# Sequence variants of a minibinder against the quinol monooxygenase YgiN

Target, bacterial YgiN: MAQTSTAPVVRMAELEIDPAQLDAYTALLTEEIEASVRIEPGVLALNAVAVKGSPNQIRILEVYADQAAYEAHLKTPHFLKYKSGTAAMVRSLRLIETDPVMLCSKPGKGADACSPATR

Starting minibinder, 87 residues: GLMEIAEEAIRILANAANQTDAQVERIRELLEMFAEEYEKATGEPLSPQGMEEFIFYILSIGAAARNRNYARYRRLMREMKKKFGIQ

Backbone model:
């Protein structure tokens, strides 16, 4: 079955994590990202990093196939379980809508190396 | 309405840090119900960013309740109501 494609939804999440709970948070985040990419064909990339020198400052670049894929992600049991399990660990959350300029990665799970930005 | 849906979700989340599979499924239903009621009340569909913000609010309010952080609970409740136009 051919997949209907629209513009990808690309967003940045900025999180401030309670430093005392950072290791526990990171373990839960890692599990959630692995589950999302494995289970949801519309989750194209979830890349989480800690700001160097400020390890409790987490940045996640999120790429979804389209808006419907992003909406479906928010309703999954694994997403909600992660969010509820970490709710007391997250001091703040900021969600940033983005317009992609270029999305590139090496193929590792059948993804194209580069996907041109759409308007 | 919107407040009743949010309050039920917050109650489930406030009772324990972890939820059973049935409670997780109920919260998923409440998220869908919230989006439907939001569109009915405002004439606009709830954006995916709006949905993620709603999830953040109900989880954070639930956690504040569990931790007896009353000031944070009240502040987040007011912010959520203002964000989503809830009376």
């Amino acid at each position: 079955m051919a997949q209907t494609s629209t513009a990808p939804v690309v967003r940045m999440a900025e999180l401030e994590i309670d430093p005392a709970q950072l290791d526990a948070y990171t373990a839960l985040l890692t599990e959630e990202i692995e589950a999302s990419v494995r289970i949801e064909p519309g989750v194209l990339a979830l890349n989480a990093v800690a700001v160097k020198g400020s390890p409790n400052q987490i940045r996640i670049l999120e790429v979804y196939a389209d808006q419907a894929a992003y909406e479906a992600h928010l309703k999954t049991p694994h997403f909600l379980k992660y969010k509820s399990g970490t709710a007391a660990m997250v001091r703040s959350l900021r969600l940033i809508e983005t317009d992609p300029v270029m999305l590139c990665s090496k193929p590792g799970k059948g993804a194209d190396a580069c996907s041109p930005a759409t308007r | 309405g919107l407040m009743e849906i949010a309050e039920e979700a917050i109650r489930i989340l406030a009772n324990a840090a972890n939820q059973t599979d049935a409670q997780v499924e109920r919260i998923r239903e409440l998220l869908e119900m919230f989006a439907e009621e939001y569109e009915k009340a405002t004439g606009e569909p709830l954006s995916p960013q709006g949905m993620e913000e709603f999830i953040f609010y109900i989880l954070s309010i639930g956690a504040a309740a569990r931790n007896r952080n009353y000031a944070r609970y009240r502040r987040l409740m007011r912010e959520m109501k203002k964000k989503f136009g809830i009376q």

The site on YgiN combines a helical surface, from Gln67 to Ala88, with strands carrying Arg11, Glu62, Leu93 and Leu95. Helix 3 of the starting binder lies across both parts, helix 2 meets target Lys75 and Pro77, and a loop reaches target Ser84.

All structures and outcomes here are computed, with the effect of each edit inferred from a model's rating of the predicted interface rather than measured. Each mutant is made from and compared with the template, the best design up to that point. Edited residues belong to the binder, and their contact partners to the target.

1. Ala63 in helix 3, which rests against target Ala87 and Ala88, is changed to Ile. The edit is predicted to be harmful. The binder can no longer be placed reliably, which suggests that a larger side chain fits poorly against these alanines.

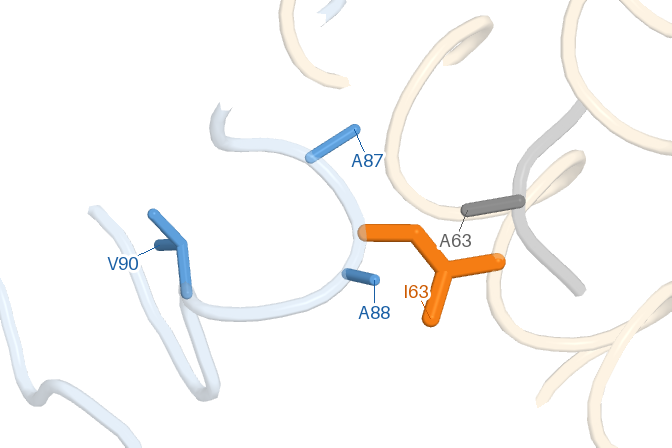
Ala63 to Ile near target Ala87, Ala88 and Val90, with the old side chain gray, the new one orange and target residues blue. Dashes in these pictures mark polar contacts in a single prediction; some don't hold up in repeat predictions, and the text doesn't count them.

2. Glu52 to Asn alters a helix 3 residue that hydrogen-bonds to target Tyr70, touches Leu74 and Leu95, and lies near the like-charged Glu62. A harmful effect is predicted, and no dependable complex emerges. The shorter, neutral Asn may give up more in polar contacts than it gains by easing repulsion.

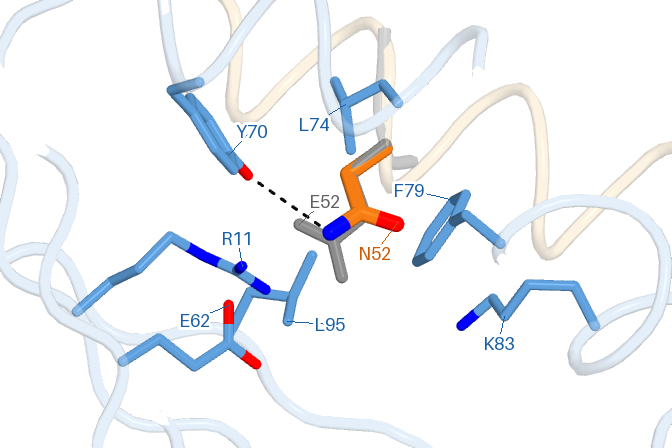
Glu52 to Asn among target Arg11, Glu62, Tyr70, Leu74 and Leu95.

3. Gln19 to Leu in the loop is paired with Glu32 to Asp in helix 2. Gln19 hydrogen-bonds to target Ser84, and Glu32 lies against Lys75. The pair is predicted to be very helpful, and this mutant becomes the template. Leu19 packs against Ser84, Asp32 forms a salt bridge with Lys75, and the backbone of binder Ala17 gains hydrogen bonds to target Ser84 and Gly85. Charge pairing and a better-seated loop may both contribute, but neither edit is tested alone.

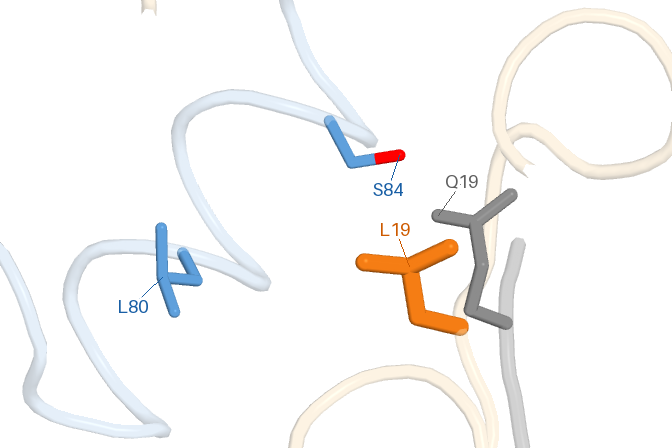
Gln19 to Leu beside target Leu80 and Ser84.

4. Two neighbors in helix 3 change, Pro48 to Trp and Gln49 to Tyr. Pro48 sits against target Gln67, Tyr70 and Glu71, while Gln49 hydrogen-bonds to Arg11 and touches Glu97. Together the edits are predicted to be strongly harmful. Trp48 adds contacts with Leu74 and Lys75 and a hydrogen bond to Glu71, and Tyr49 bonds to the Leu95 backbone. However, the Arg11 bond disappears, as does that from binder Ala17 to target Gly85, and these losses may outweigh the added packing.

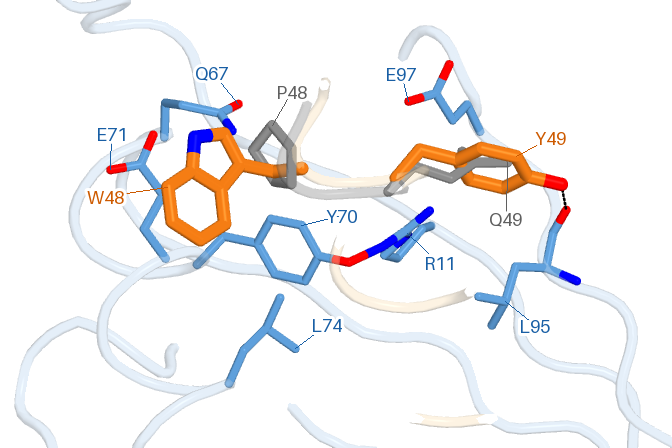
Pro48 to Trp and Gln49 to Tyr, with target Arg11, Gln67, Tyr70, Glu71 and Glu97.

5. Arg28 in helix 2 hydrogen-bonds to the backbone of target Lys75 and touches Lys75 and Leu80. Changing Arg28 to Tyr is predicted to be harmful. Tyr keeps those contacts and also bonds to the Thr76 backbone, but the binder loop loses its hold on target Ser84 and Gly85. Accommodating the rigid ring may unseat the loop.

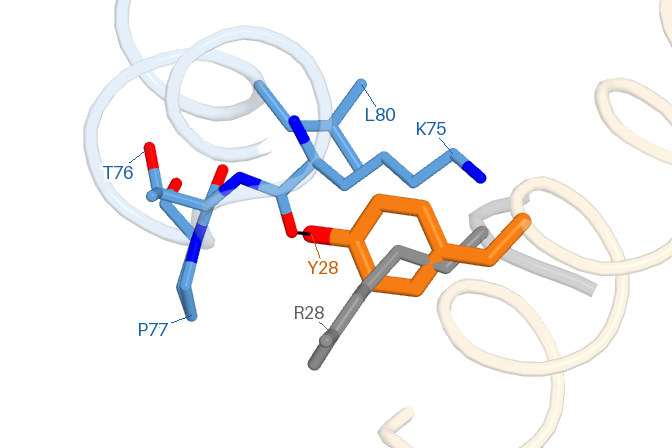
Arg28 to Tyr near target Lys75, Thr76, Pro77 and Leu80.

6. Asn18 to Val is combined with Phe56 to Lys. Asn18 in the loop only grazes target Gly85, whereas Phe56 in helix 3 lies against Leu93. The mutant is predicted to be very harmful, with no reliable placement of the binder. Putting a charge against leucine is a plausible cause, although the loop edit may share responsibility.

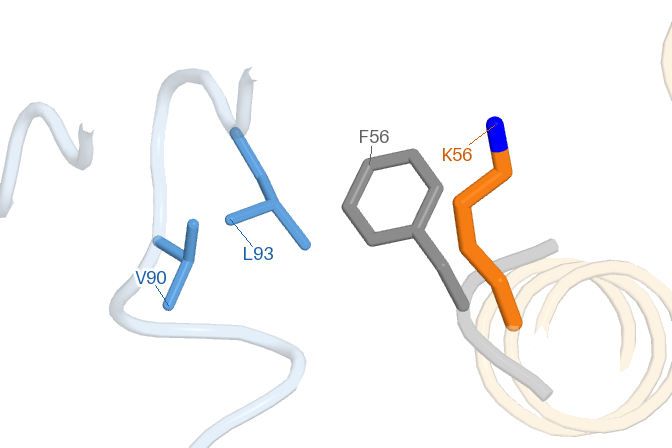
Phe56 to Lys beside target Val90 and Leu93.

7. Ala17 to Pro changes the loop residue whose backbone hydrogen-bonds to target Ser84 and Gly85. The predicted effect is severely harmful. Pro17 makes no lasting contact with the target, probably because proline lacks an amide hydrogen and restricts the shape of the loop.

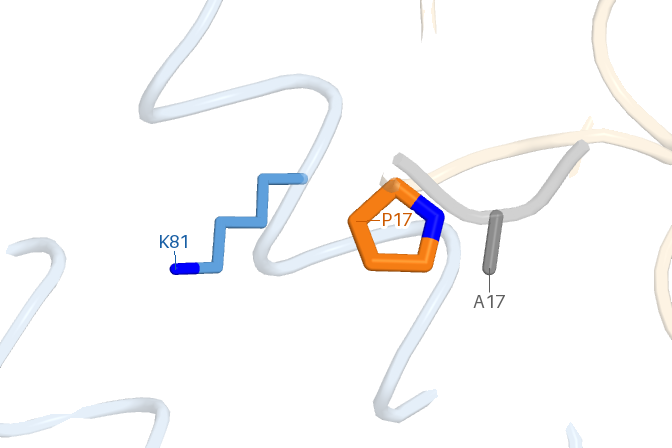
Ala17 to Pro near target Lys81, with the old binder laid onto the new pose.

8. Arg28 to Val returns to the helix 2 position that contacts target Leu80 and bonds to the Lys75 backbone. This edit is predicted to be helpful and joins the template. Val28 simply packs against Lys75, while binder Ile55 gains contact with target Leu80. Taken with the Tyr mutant, this suggests that compactness matters more here than hydrogen bonding.

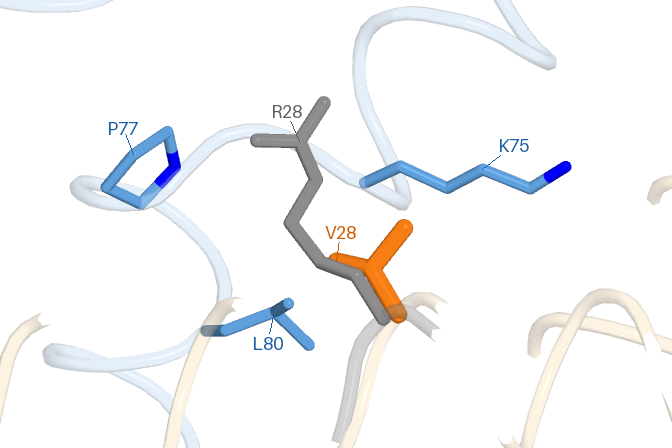
Arg28 to Val near target Lys75, Pro77 and Leu80.

9. Arg66 in helix 3, in marginal contact with target Ser84, is changed to Leu. The prediction is that the edit is harmful. Leu66 has no consistent partner, and binder Ala17 loses its bonds to target Ser84 and Gly85. The effect may be indirect, since the slight contact of Arg66 does not explain it.

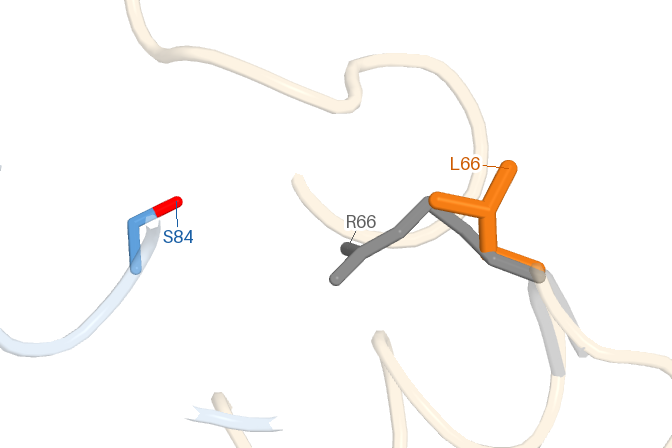
Arg66 to Leu near target Ser84.

10. Ala63 to Trp replaces the methyl group facing target Ala87 and Ala88, and is predicted to be harmful. Trp63 touches only Ala88, and the hydrogen bonds of binder Ala17 are lost, although binder Glu52 gains a salt bridge with target Arg11. As with Ile, the added bulk probably hinders a close fit.

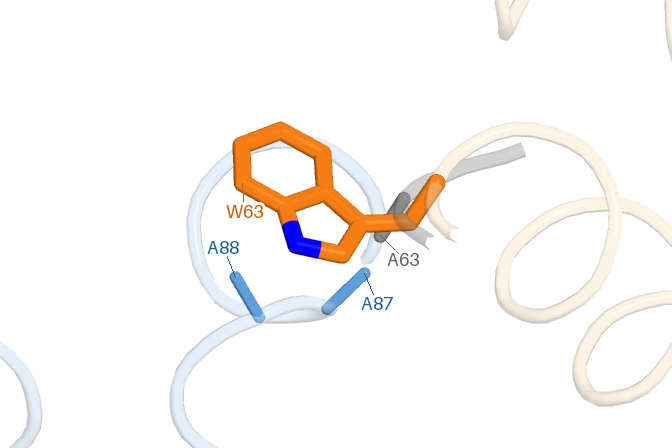
Ala63 to Trp against target Ala87 and Ala88.

11. Glu52, which hydrogen-bonds to target Tyr70 and lies against Tyr70, Leu74 and Leu95, is changed to Trp. A strongly harmful effect is predicted. Trp52 reaches Leu74, Leu93 and Leu95 but abandons Tyr70, and binder Gln49 loses packing with target Arg11 and Glu97. A large ring appears ill suited to this partly polar spot.

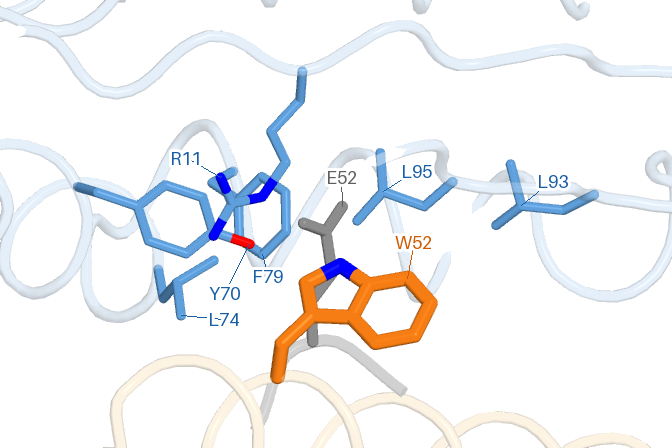
Glu52 to Trp among target Arg11, Tyr70, Leu74, Leu93 and Leu95.

12. Met51 to Leu alters a helix 3 contact with target Leu74. It is predicted to be harmless, without clear benefit, so the template keeps Met. Leu51 still meets Leu74, although binder Ile55 loses touch with target Leu80. Either hydrophobic side chain seems adequate.

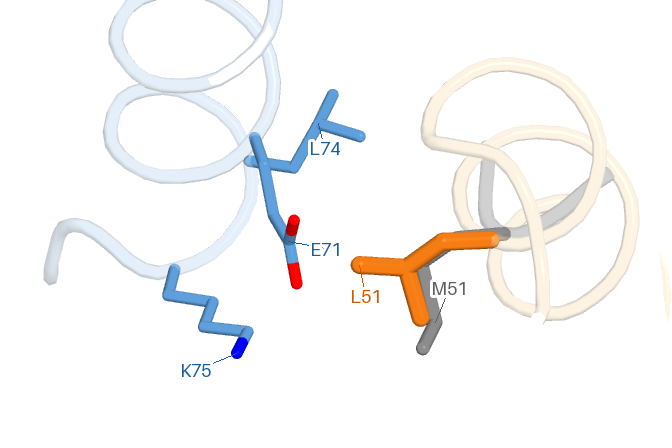
Met51 to Leu near target Glu71, Leu74 and Lys75.

13. Leu13 in helix 1, which just brushes target Ser84, is changed to Lys. The edit is predicted to be helpful and is carried forward. Lys13 lies along Ser84 and hydrogen-bonds to both its side chain and its backbone, while binder Ala17 gives up its bonds to Ser84 and Gly85. The long, amine-tipped side chain seems to take over this anchoring role from the loop.

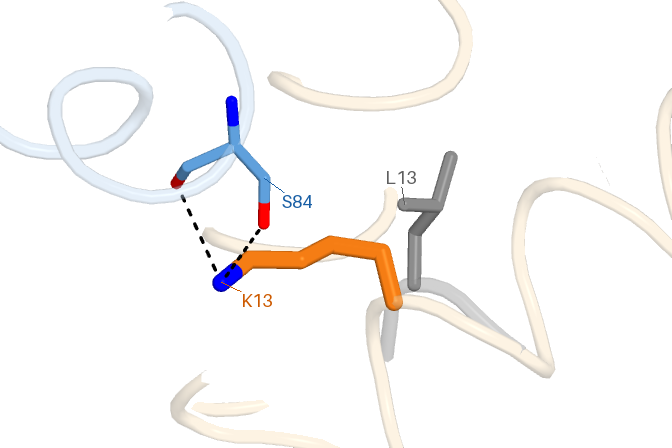
Leu13 to Lys beside target Ser84.

14. Glu52 to Ile and Glu53 to Leu are made together in helix 3. In this template, Glu52 forms a salt bridge with target Arg11, hydrogen-bonds to Tyr70 and touches Leu74, Phe79 and Leu95; Glu53 scarcely reaches Leu95. The pair is predicted to be harmful. Both new residues contact Leu95, and Ile52 still meets Tyr70 and Leu74, but the polar bonds are gone. Their loss is a likely cause, consistent with the other Glu52 mutants, though Leu53 may also contribute.

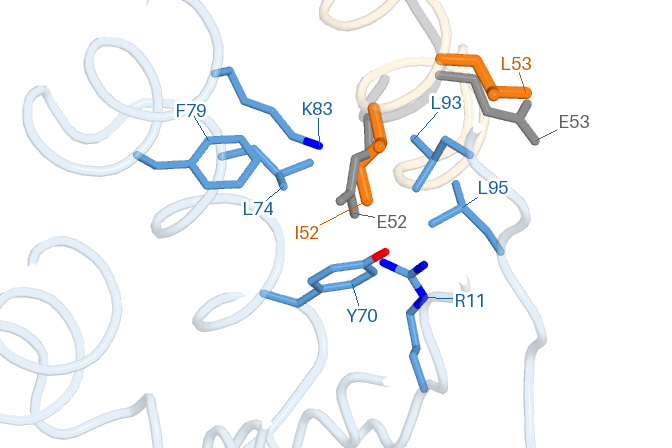
Glu52 to Ile and Glu53 to Leu, with target Arg11, Tyr70, Leu74, Phe79 and Leu95.

15. Leu59 to Tyr in helix 3 accompanies Arg72 to Leu in helix 4. Leu59 rests on target Lys83 and Ser84, and Arg72 hydrogen-bonds to the backbone of Val90 and Arg91. The predicted effect is harmful. Tyr59 keeps the packing and adds a bond to the Leu80 backbone, but Leu72 makes no persistent contact, and binder Ile55 parts from target Leu74 and Phe79. Either loss could account for the result.

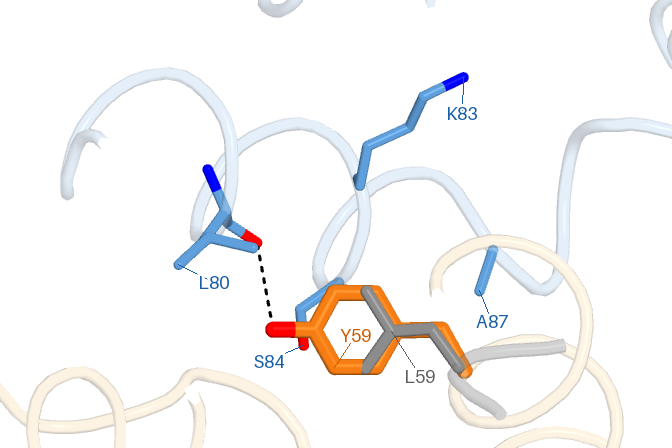
Leu59 to Tyr near target Leu80, Lys83, Ser84 and Ala87.

16. Phe56 to Leu and Leu59 to Glu alter the helix 3 contacts with target Leu93 and with Lys83 and Ser84, respectively. The combination is predicted to be very harmful. Both positions keep their partners, but Glu59 forms no salt bridge with Lys83. Binder Lys13 also loses all contact with target Ser84, although binder Ala17 regains a bond there. Reduced hydrophobic cover or a poorly placed charge may be responsible.

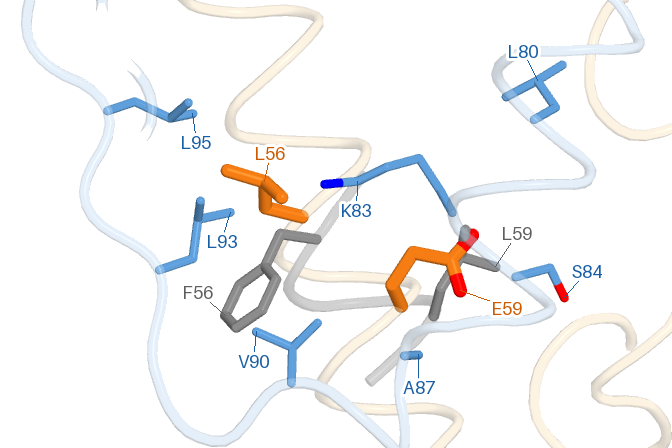
Phe56 to Leu and Leu59 to Glu, with target Lys83, Ser84, Val90 and Leu93.

The best design is mutant 13, which is predicted to be far better than the start. It carries Leu13 to Lys, Gln19 to Leu, Arg28 to Val and Glu32 to Asp, and its interface is modelled with confidence.

Final sequence: GLMEIAEEAIRIKANAANLTDAQVERIVELLDMFAEEYEKATGEPLSPQGMEEFIFYILSIGAAARNRNYARYRRLMREMKKKFGIQ

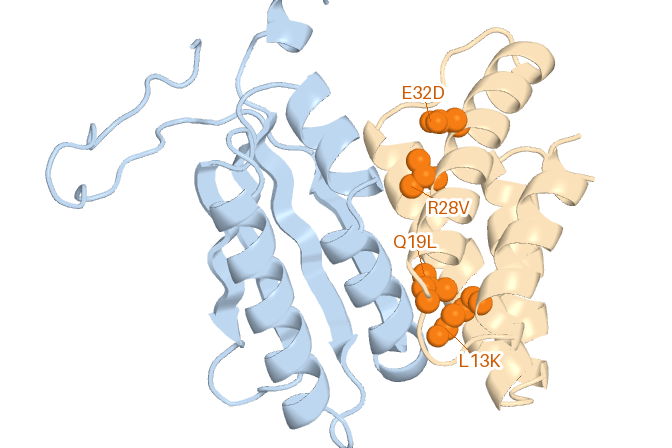
The final complex, with the target pale blue, the binder pale orange and side chains that differ from the start as orange spheres.

Against YgiN, the predictions favor an interface carried by binder helix 3. Glu52 supplies a carboxylate for target Arg11 and Tyr70, despite the nearby target Glu62, and a small Ala63 fits against target Ala87 and Ala88. Hydrophobic residues at binder positions 51, 55, 56 and 59 cover target Leu74, Phe79, Lys83 and Leu93, with Met or Leu acceptable at 51.

Around this helix, the predictions favor a compact Val at binder position 28 and hydrogen bonds to target Ser84, preferably from binder Lys13. They disfavor bulk at binder position 63, Tyr at 28, Pro at 17, Leu at 66 and replacement of Glu52. On the less specific evidence of paired edits, they also favor binder Leu19, an Asp32 facing target Lys75 and an Arg72 reaching the target backbone, and argue against large aromatics at 48 and 49 or charges at 56 and 59.